Client: My target is ApaG from Vibrio cholerae serotype O1, and my binder is a nanobody. Where does it sit?

The target sequence is: MDVSLPCIKIQVQTRYIEEQSNPEYQRFVFAYLITIKNLSSQTVQLMSRRWLITDADGKQTVVEGDGVVGEQPRIKANDEYTYSSGTALDTPVGVMQGQYLMIDEQGESFTVEIEPFRLAVPHVLN

The starting nanobody is: QVQLVESGGALVQPGGSLRLSCAASGFTVSNSDIRWYRQAPGKEREWVATIDPFGIHLAYEDSVKGRFTISRDDARNTVYLQMNSLKPEDTAVYYCAKLSDWFDPVGGGLSWGQGTQVTVSS

Structure prediction before any mutation:
């Protein structure tokens, strides 16, 4: 019978960090908060991540490595894991996207896609 | 220059309560990912709780949910772990930790305190 991949939902929130940015020196710092929701019936473990970061000039940076924020979290069935991290762009707008590599309770690996999300300095109109 | 100093560990009876403190210097706790870990004798260090730099995300390991609360006092630059309904299996050295590379997406390491011993026994 069909065996479906674990259902994992990714939510991302972003925030411009004005106090760590310097627009005069082309430095725009953003935080991203990621919530990984395990909607499956089994425990999964996050093993690695890969990020593609594209700024407004089209410059692409790839970041990859084991875990996230110094951990390879195990996320129990119907539970979630949230973490935050930051990145700096040379432009006030950019896009992040990527993948997590995870394993299930049988030790089988699977990939979770992270849909592109925008990093942008907010606008203020009067 | 980053330093974390845990305090408040003690011997307590099952069902008791204890509040641990993590005094930070060399950085600002409100801009940091701060966590509590614990290590029981002969076991691997395990994650217990996290407070993120956005100030509204509080995360807990399943076995401590509803019993432990992480909190932060920005004016004192200190993070706390309030532990209620303590059980013998909570016996461990408790460490606070700061993510050292929060800003750089390289995956970062943790900066650790020296730990404080919590013993739960009758």
């Amino acid at each position: 019978m069909d065996v479906s991949l674990p259902c994992i939902k990714i939510q991302v929130q972003t925030r411009y960090i004005e106090e760590q940015s310097n627009p005069e020196y082309q430095r725009f710092v953003f935080a991203y908060l990621i919530t990984i929701k395990n909607l499956s019936s089994q425990t999964v473990q996050l093993m690695s991540r890969r990020w593609l970061i594209t700024d407004a000039d089209g410059k692409q940076t790839v970041v990859e490595g084991d875990g996230v924020v110094g951990e390879q979290p195990r996320i129990k069935a119907n539970d979630e894991y949230t973490y935050s991290s930051g990145t700096a762009l040379d432009t006030p707008v950019g896009v992040m996207q990527g993948q997590y590599l995870m394993i299930d309770e049988q030790g089988e690996s699977f990939t979770v896609e992270i849909e592109p999300f925008r990093l942008a300095v907010p606008h203020v109109l009067n | 220059q980053v330093q974390l100093v845990e305090s408040g560990g003690a011997l307590v009876q099952p069902g008791g309560s204890l509040r641990l403190s993590c005094a930070a210097s060399g950085f600002t706790v409100s801009n940091s990912d701060i966590r509590w870990y614990r290590q029981a004798p002969g076991k691997e260090r395990e994650w217990v709780a996290t407070i993120d730099p956005f100030g509204i995300h509080l995360a807990y390991e399943d076995s401590v949910k509803g019993r432990f609360t992480i909190s932060r006092d920005d004016a004192r630059n200190t993070v706390y772990l309030q532990m209620n309904s303590l059980k013998p299996e909570d016996t461990a050295v408790y460490y606070c930790a700061k993510l050292s590379d929060w800003f750089d997406p390289v995956g970062g390491g943790l900066s650790w305190g020296q730990g404080t011993q919590v013993t739960v026994s009758s």

Consultant: Against several beta strands and their neighbouring loops. Every structure and binding outcome here is a computed prediction, and none comes from an assay. Numbering runs sequentially along each chain, without an antibody scheme.

In the binder's CDR3, W102 lies against target A31 and S84 to G86, with F103 and P105 making contact nearby. In CDR2, F54 and H57 rest on the strands, while R35 in CDR1 and Y37 in the framework engage target E71.

Client: How does the binder fare with H57S+F103L?

Consultant: It comes out behind in the prediction. H57 originally hydrogen-bonds to target T82, and F103 covers target V29, G86 and T87. The mutant cannot be placed reliably, so its contacts are unknown and neither mutation can be singled out.

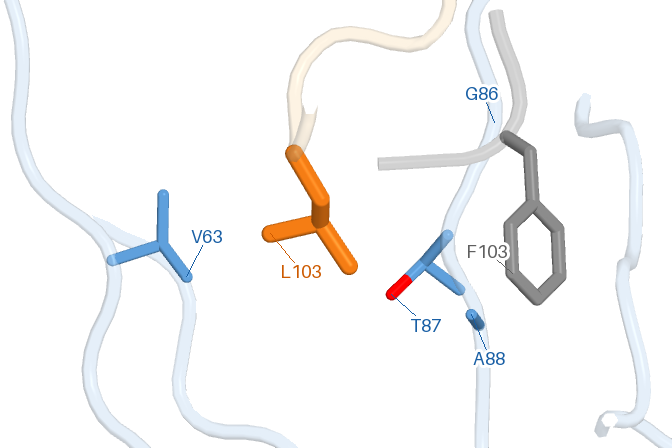
F103L near target V63, G86 and T87, with the old binder overlaid on the new pose, the old side chain gray, the new orange and target residues blue. Each close-up shows one of several predicted models, with close polar atoms joined by dashes; the text counts only contacts that most of the models share.

Client: What about R35S+F103I+P105Y?

Consultant: This is predicted to bind worse. Serine cannot reproduce R35's salt bridge to target E71, and tyrosine replaces a compact proline beside target R49 and V63. These or the lost F103 ring could matter, but the new pose is uncertain.

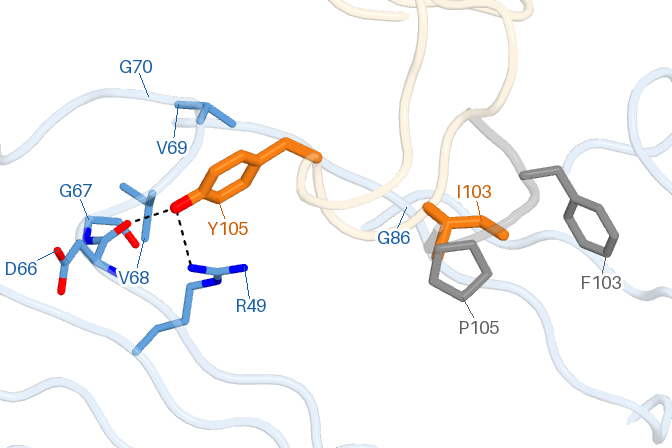
P105Y and F103I overlaid near target R49, V69 and G86.

Client: And F54V+W102T+P105Q?

Consultant: The prediction puts it behind the start. It removes the proline and two aromatic rings: F54 from target R15, A31 and L33, and W102 from the strand around target S84. Lost packing is a plausible cause, though no dependable pose emerges.

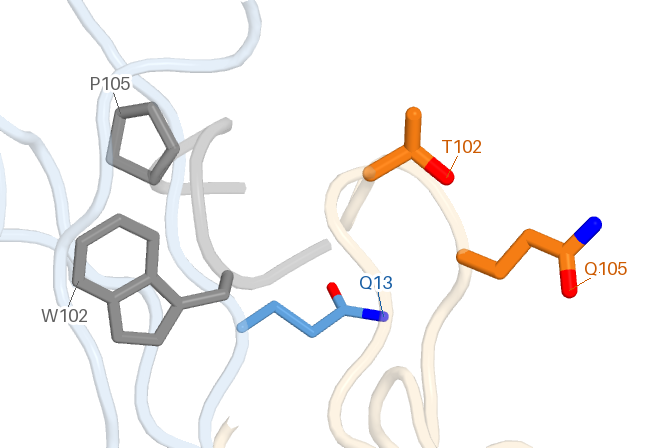
W102T and P105Q in overlay, with target Q13.

Client: What does I56L+V106Y do?

Consultant: Predicted binding is worse. Binder I56 has no stable contact to lose, and V106 only grazes target R49 and V63. With the mutant's placement unresolved, the contacts don't explain this.

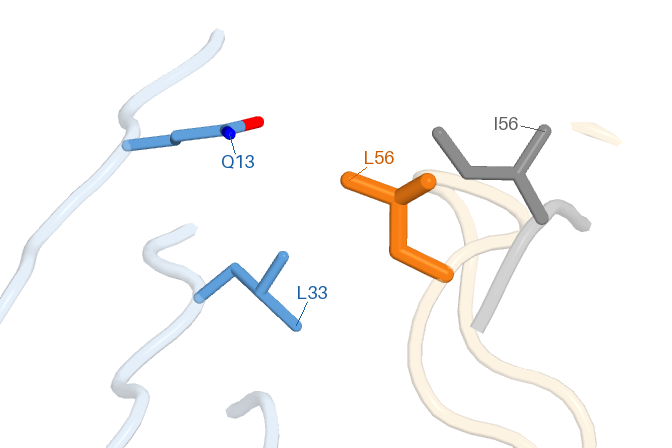
I56L with target Q13 and L33.

Client: How about R35N+H57N?

Consultant: It falls behind in the prediction, so the start remains the working design. Asparagine lacks arginine's charge and reach toward target E71, and histidine's ring against target T82. Either loss might contribute, but the pose is too uncertain to tell.

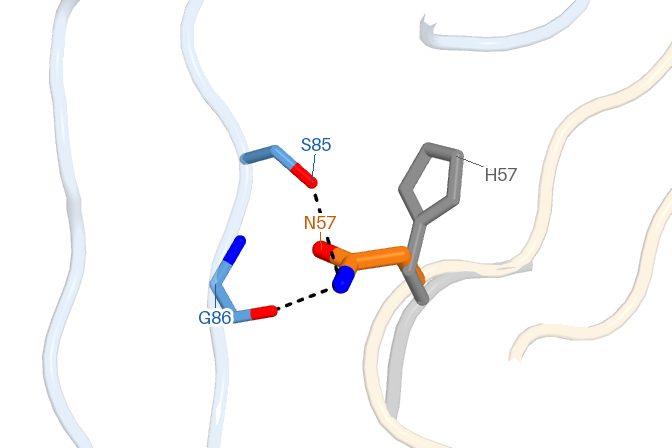
H57N overlaid near target S85 and G86.

Client: And S30Y?

Consultant: That mutant is predicted to bind better and becomes the working design. Serine at this CDR1 position has no regular partner, whereas tyrosine hydrogen-bonds to target E19, on a helix. Carrying the hydroxyl farther out probably helps, even though binder W102 loses a backbone hydrogen bond to target G86.

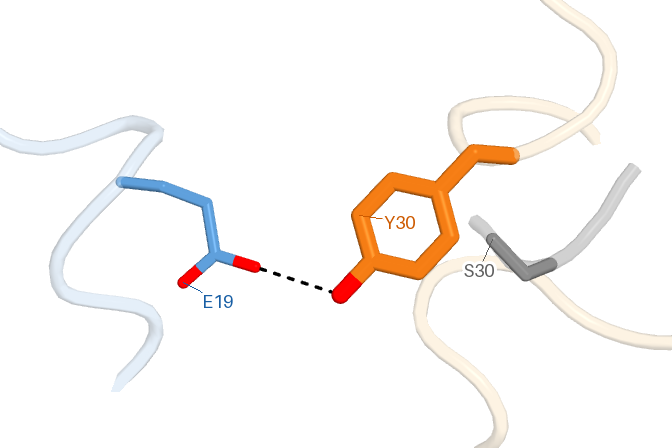
S30Y with target E19.

Client: What happens with Y30H+L99V+P105E?

Consultant: It comes out about level in the prediction and is not kept. E105 forms a salt bridge with target R49 and V99 preserves packing against target V69, but H30 only brushes target E19. The pose shifts, and gains may offset losses.

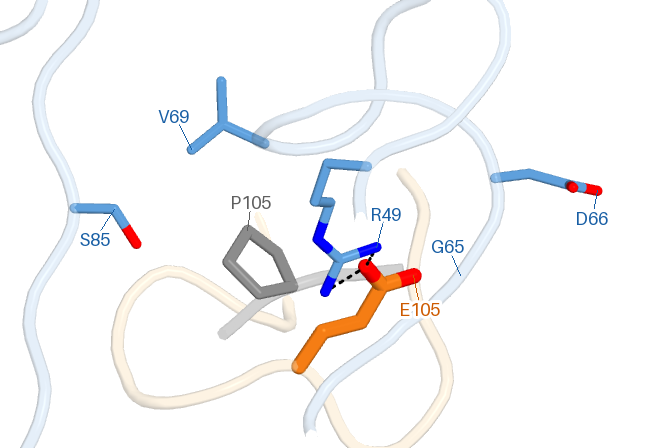
P105E with target R49, V69 and S85.

Client: And H57E+F103L+G107P?

Consultant: Predicted binding is far worse, with no trustworthy pose. The mutant gives up the histidine against target L33 and T82, trims F103 and puts a rigid proline into CDR3. Their separate effects cannot be told apart.

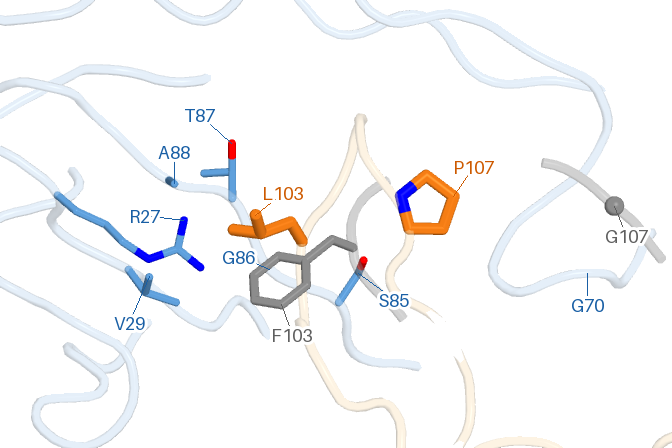
F103L and G107P with target V29, G70, G86 and T87.

Client: What about G55E+G107Y?

Consultant: It trails the working design in the prediction. Y107 gains packing against target D66 and G70 to Q72, while E55, like the glycine, hardly reaches target R15. However, the pose moves, breaking Y30's hydrogen bond to target E19 and R35's salt bridge to target E71. The added packing apparently fails to compensate.

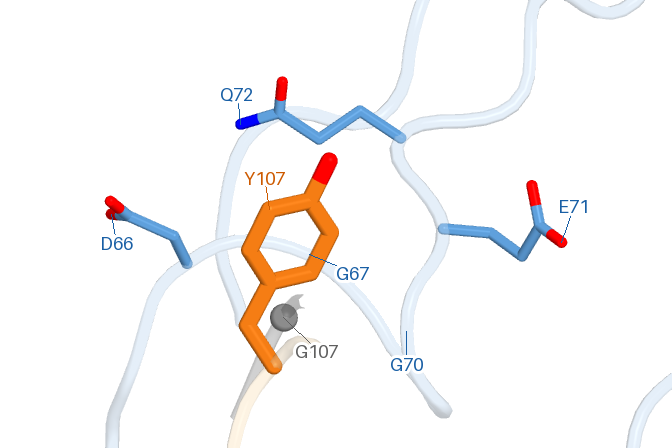
G107Y with target D66, G70, E71 and Q72.

Client: How does I56L+F103L+G108P fare?

Consultant: It comes out ahead in the prediction, and all three mutations carry forward. In the working design I56 meets target A31 and L33, whereas L56 meets R15, A31 and S84. L103 keeps target G86 and T87 but releases V29. P108 makes little contact, though it may stiffen CDR3, where W102 regains its backbone bond to target G86. No single mutation earns the credit, and both leucines also appear in earlier losing combinations.

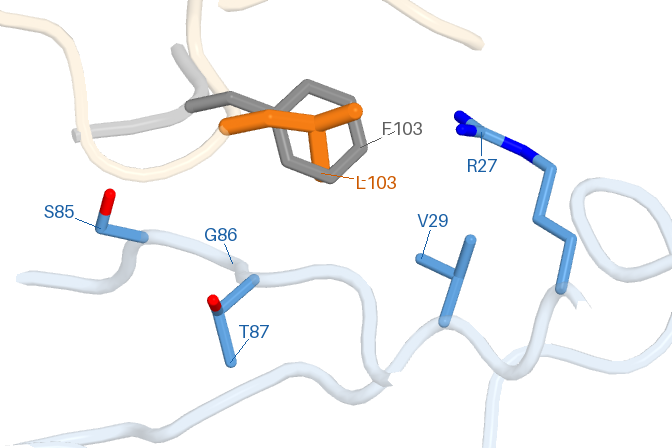
F103L with target V29, G86 and T87.

Client: What does H57L do alone?

Consultant: It is predicted to bind worse. Leucine keeps target T82 but trades L33 for Y83, and binder D104 gains a salt bridge to target R49. Hydrophobic bulk alone seems a poor substitute for histidine's flat, polar ring.

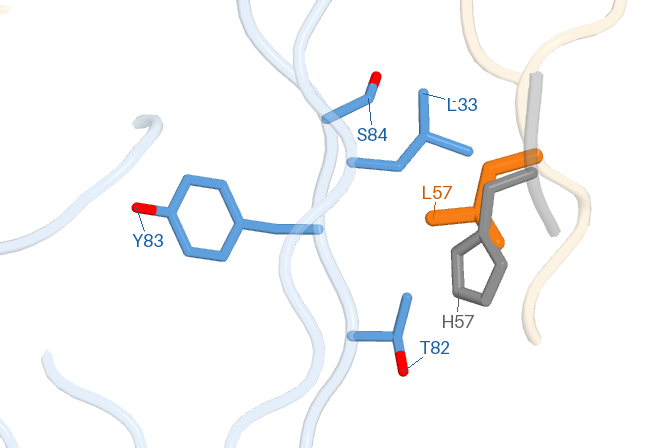
H57L with target L33, T82 and Y83.

Client: And D101S+P108G?

Consultant: The prediction is essentially unchanged, so the working design stays. Neither binder position makes much contact before or after. P105 gains packing against target V69 and S85, while hydrogen bonds to target E71 and G86 disappear. This suggests P108 is not essential.

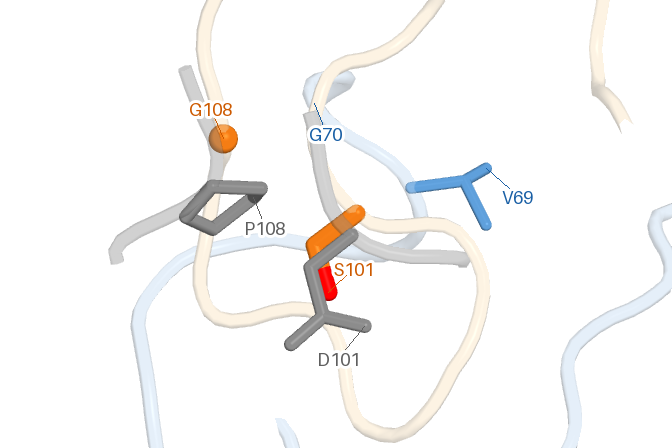
P108G and D101S with target V69 and G70.

Client: How about N31D?

Consultant: Predicted binding is about the same, and N31 stays. Aspartate turns a glancing contact with target Q20 into packing and a hydrogen bond, while binder F54 leaves target E19. A new polar contact may only repay the cost of shedding water.

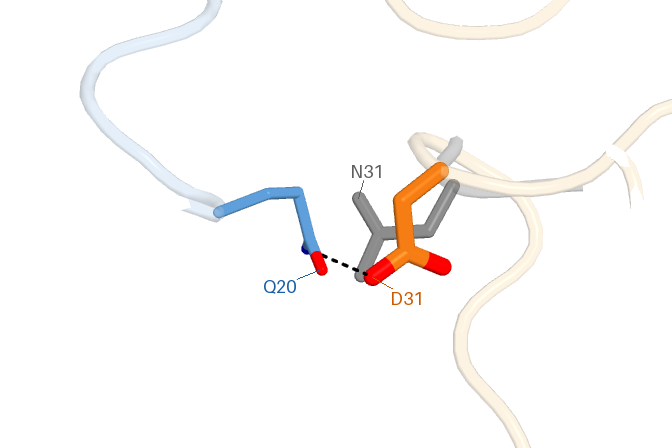
N31D with target Q20.

Client: And H57S alone?

Consultant: It lands far behind in the prediction. Serine still touches target L33 but loses T82, and neighbouring binder residues F54 and L56 lose packing against target E19 and A31, respectively. The histidine may help seat the whole CDR2 loop.

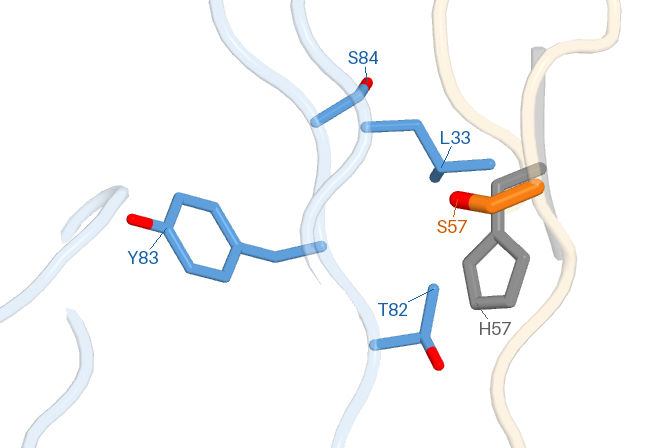
H57S with target L33, T82 and S84.

Client: What happens with N31T+D52A?

Consultant: This mutant is predicted to bind better and becomes the working design. T31, like asparagine, only skims target Q20. In CDR2, A52 gives up aspartate's hydrogen bond to target S84, but H57 now bonds to that serine and packs against it and target Y83. Alanine may make room for the histidine, although neither mutation is isolated.

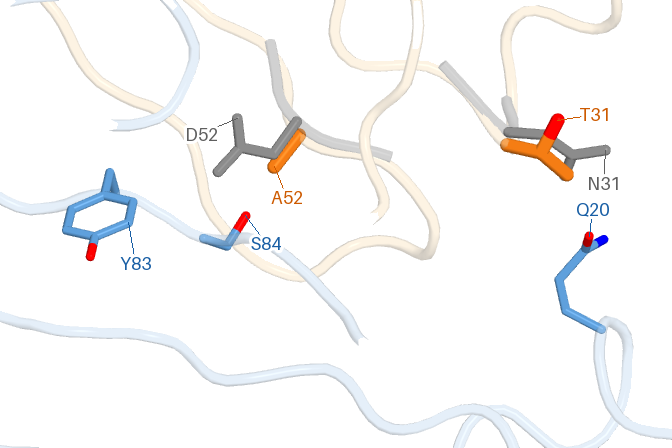
D52A and N31T with target Q20, Y83 and S84.

Client: What about W102T?

Consultant: The prediction puts it far behind, without a reliable pose. Tryptophan spreads over target A31, S84, S85 and G86 and hydrogen-bonds to the strand's backbone. These small residues probably leave a surface that a broad ring can cover and threonine cannot.

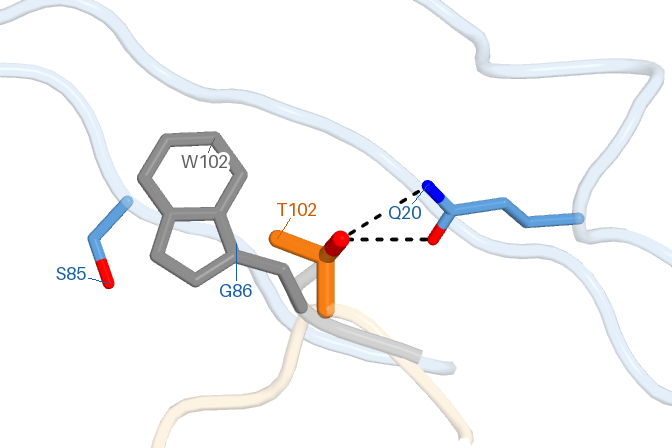
W102T overlaid near target Q20, S85 and G86.

Client: And Y30R+H57N?

Consultant: It is predicted to bind worse. R30 replaces the hydrogen bond to target E19 with a salt bridge. N57 retains target L33 and the bond to S84, but loses packing along target T82 to S84. That loss is a likely contributor, though arginine may share the blame.

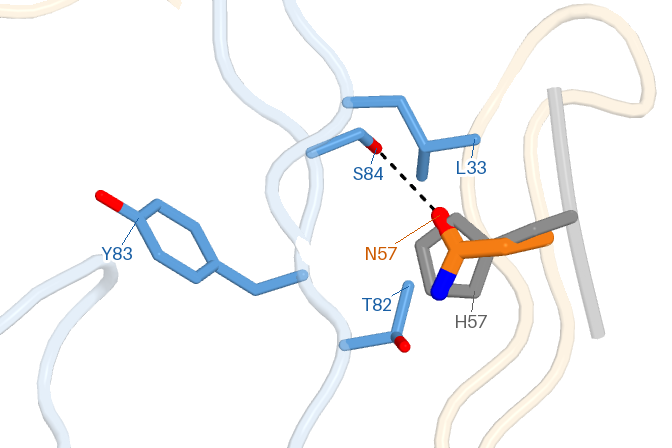
H57N with target L33, T82, Y83 and S84.

Client: How does H57G+V106Y compare?

Consultant: It comes out behind in the prediction. Glycine loses all of histidine's contacts, and Y106 only grazes target R49 and V63 to G65. Binder L56 picks up target L33, apparently too little to replace the ring.

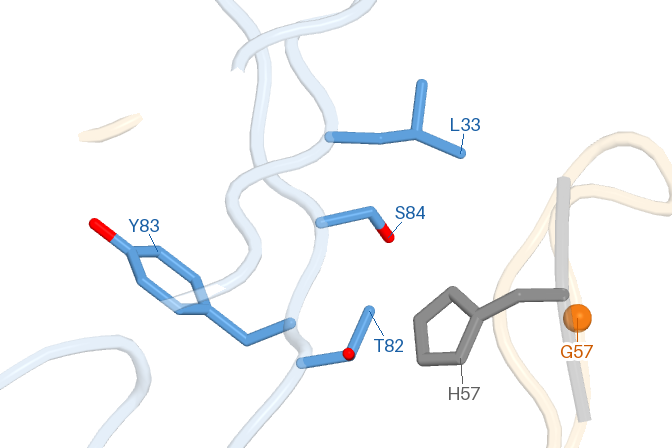
H57G with target L33, T82, Y83 and S84.

Client: And D104N?

Consultant: The two are roughly tied in the prediction, so D104 stays. In the working design this CDR3 aspartate forms a salt bridge with target R49 and hydrogen-bonds to target Y32 and W51. Asparagine instead contacts target V63 and T87, keeping the backbone pairing with G86. The charge therefore seems dispensable.

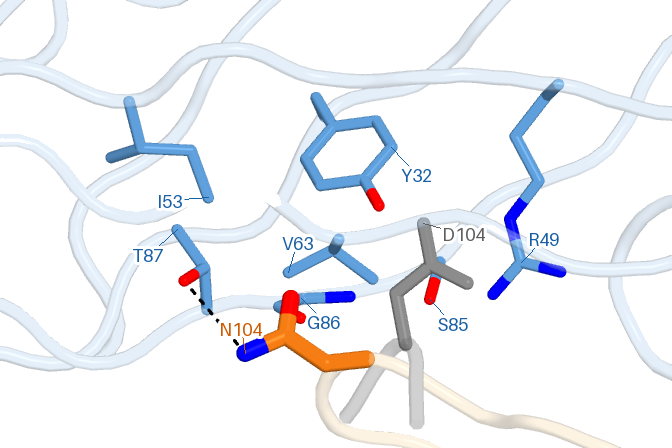
D104N with target Y32, R49, V63, G86 and T87.

Client: Which design is best overall?

Consultant: The one carrying S30Y+N31T+D52A+I56L+F103L+G108P. It is predicted to bind far better than the start, and its interface is modelled with confidence.

Its sequence is: QVQLVESGGALVQPGGSLRLSCAASGFTVYTSDIRWYRQAPGKEREWVATIAPFGLHLAYEDSVKGRFTISRDDARNTVYLQMNSLKPEDTAVYYCAKLSDWLDPVGPGLSWGQGTQVTVSS

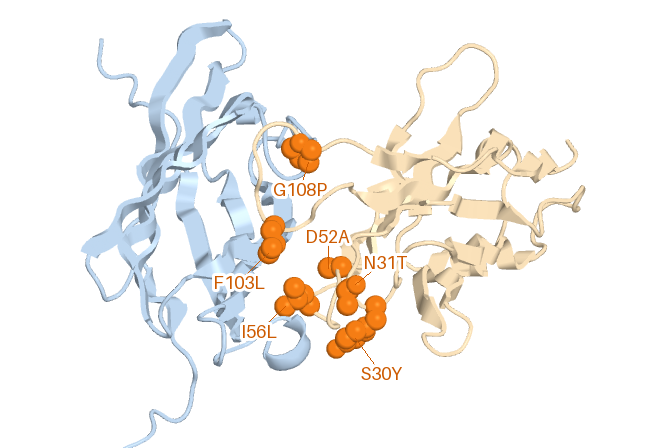
The whole final complex, with the target pale blue, the binder pale orange and side chains that differ from the start as orange spheres.

Client: So what does this target want from a binder?

Consultant: The predictions favor rings along the target strand from T82 to G86: tryptophan at binder position 102 and histidine at 57, both supported by single mutations. They also favor tyrosine at 30, reaching target E19. Leucines at 56 and 103 and a small alanine at 52 fit the best design, though their support comes only from combinations. Binder R35 and Y37 supply polar partners for target E71, and R35 looks worth keeping, although it is never changed alone.

Binder positions 31, 104 and 108 appear more tolerant. The predictions argue against shrinking W102, replacing H57, or adding bulk at 106 or 107, where every combination containing tyrosine falls behind. They favor preserving the fit along the strand over collecting extra salt bridges or packing at its edges.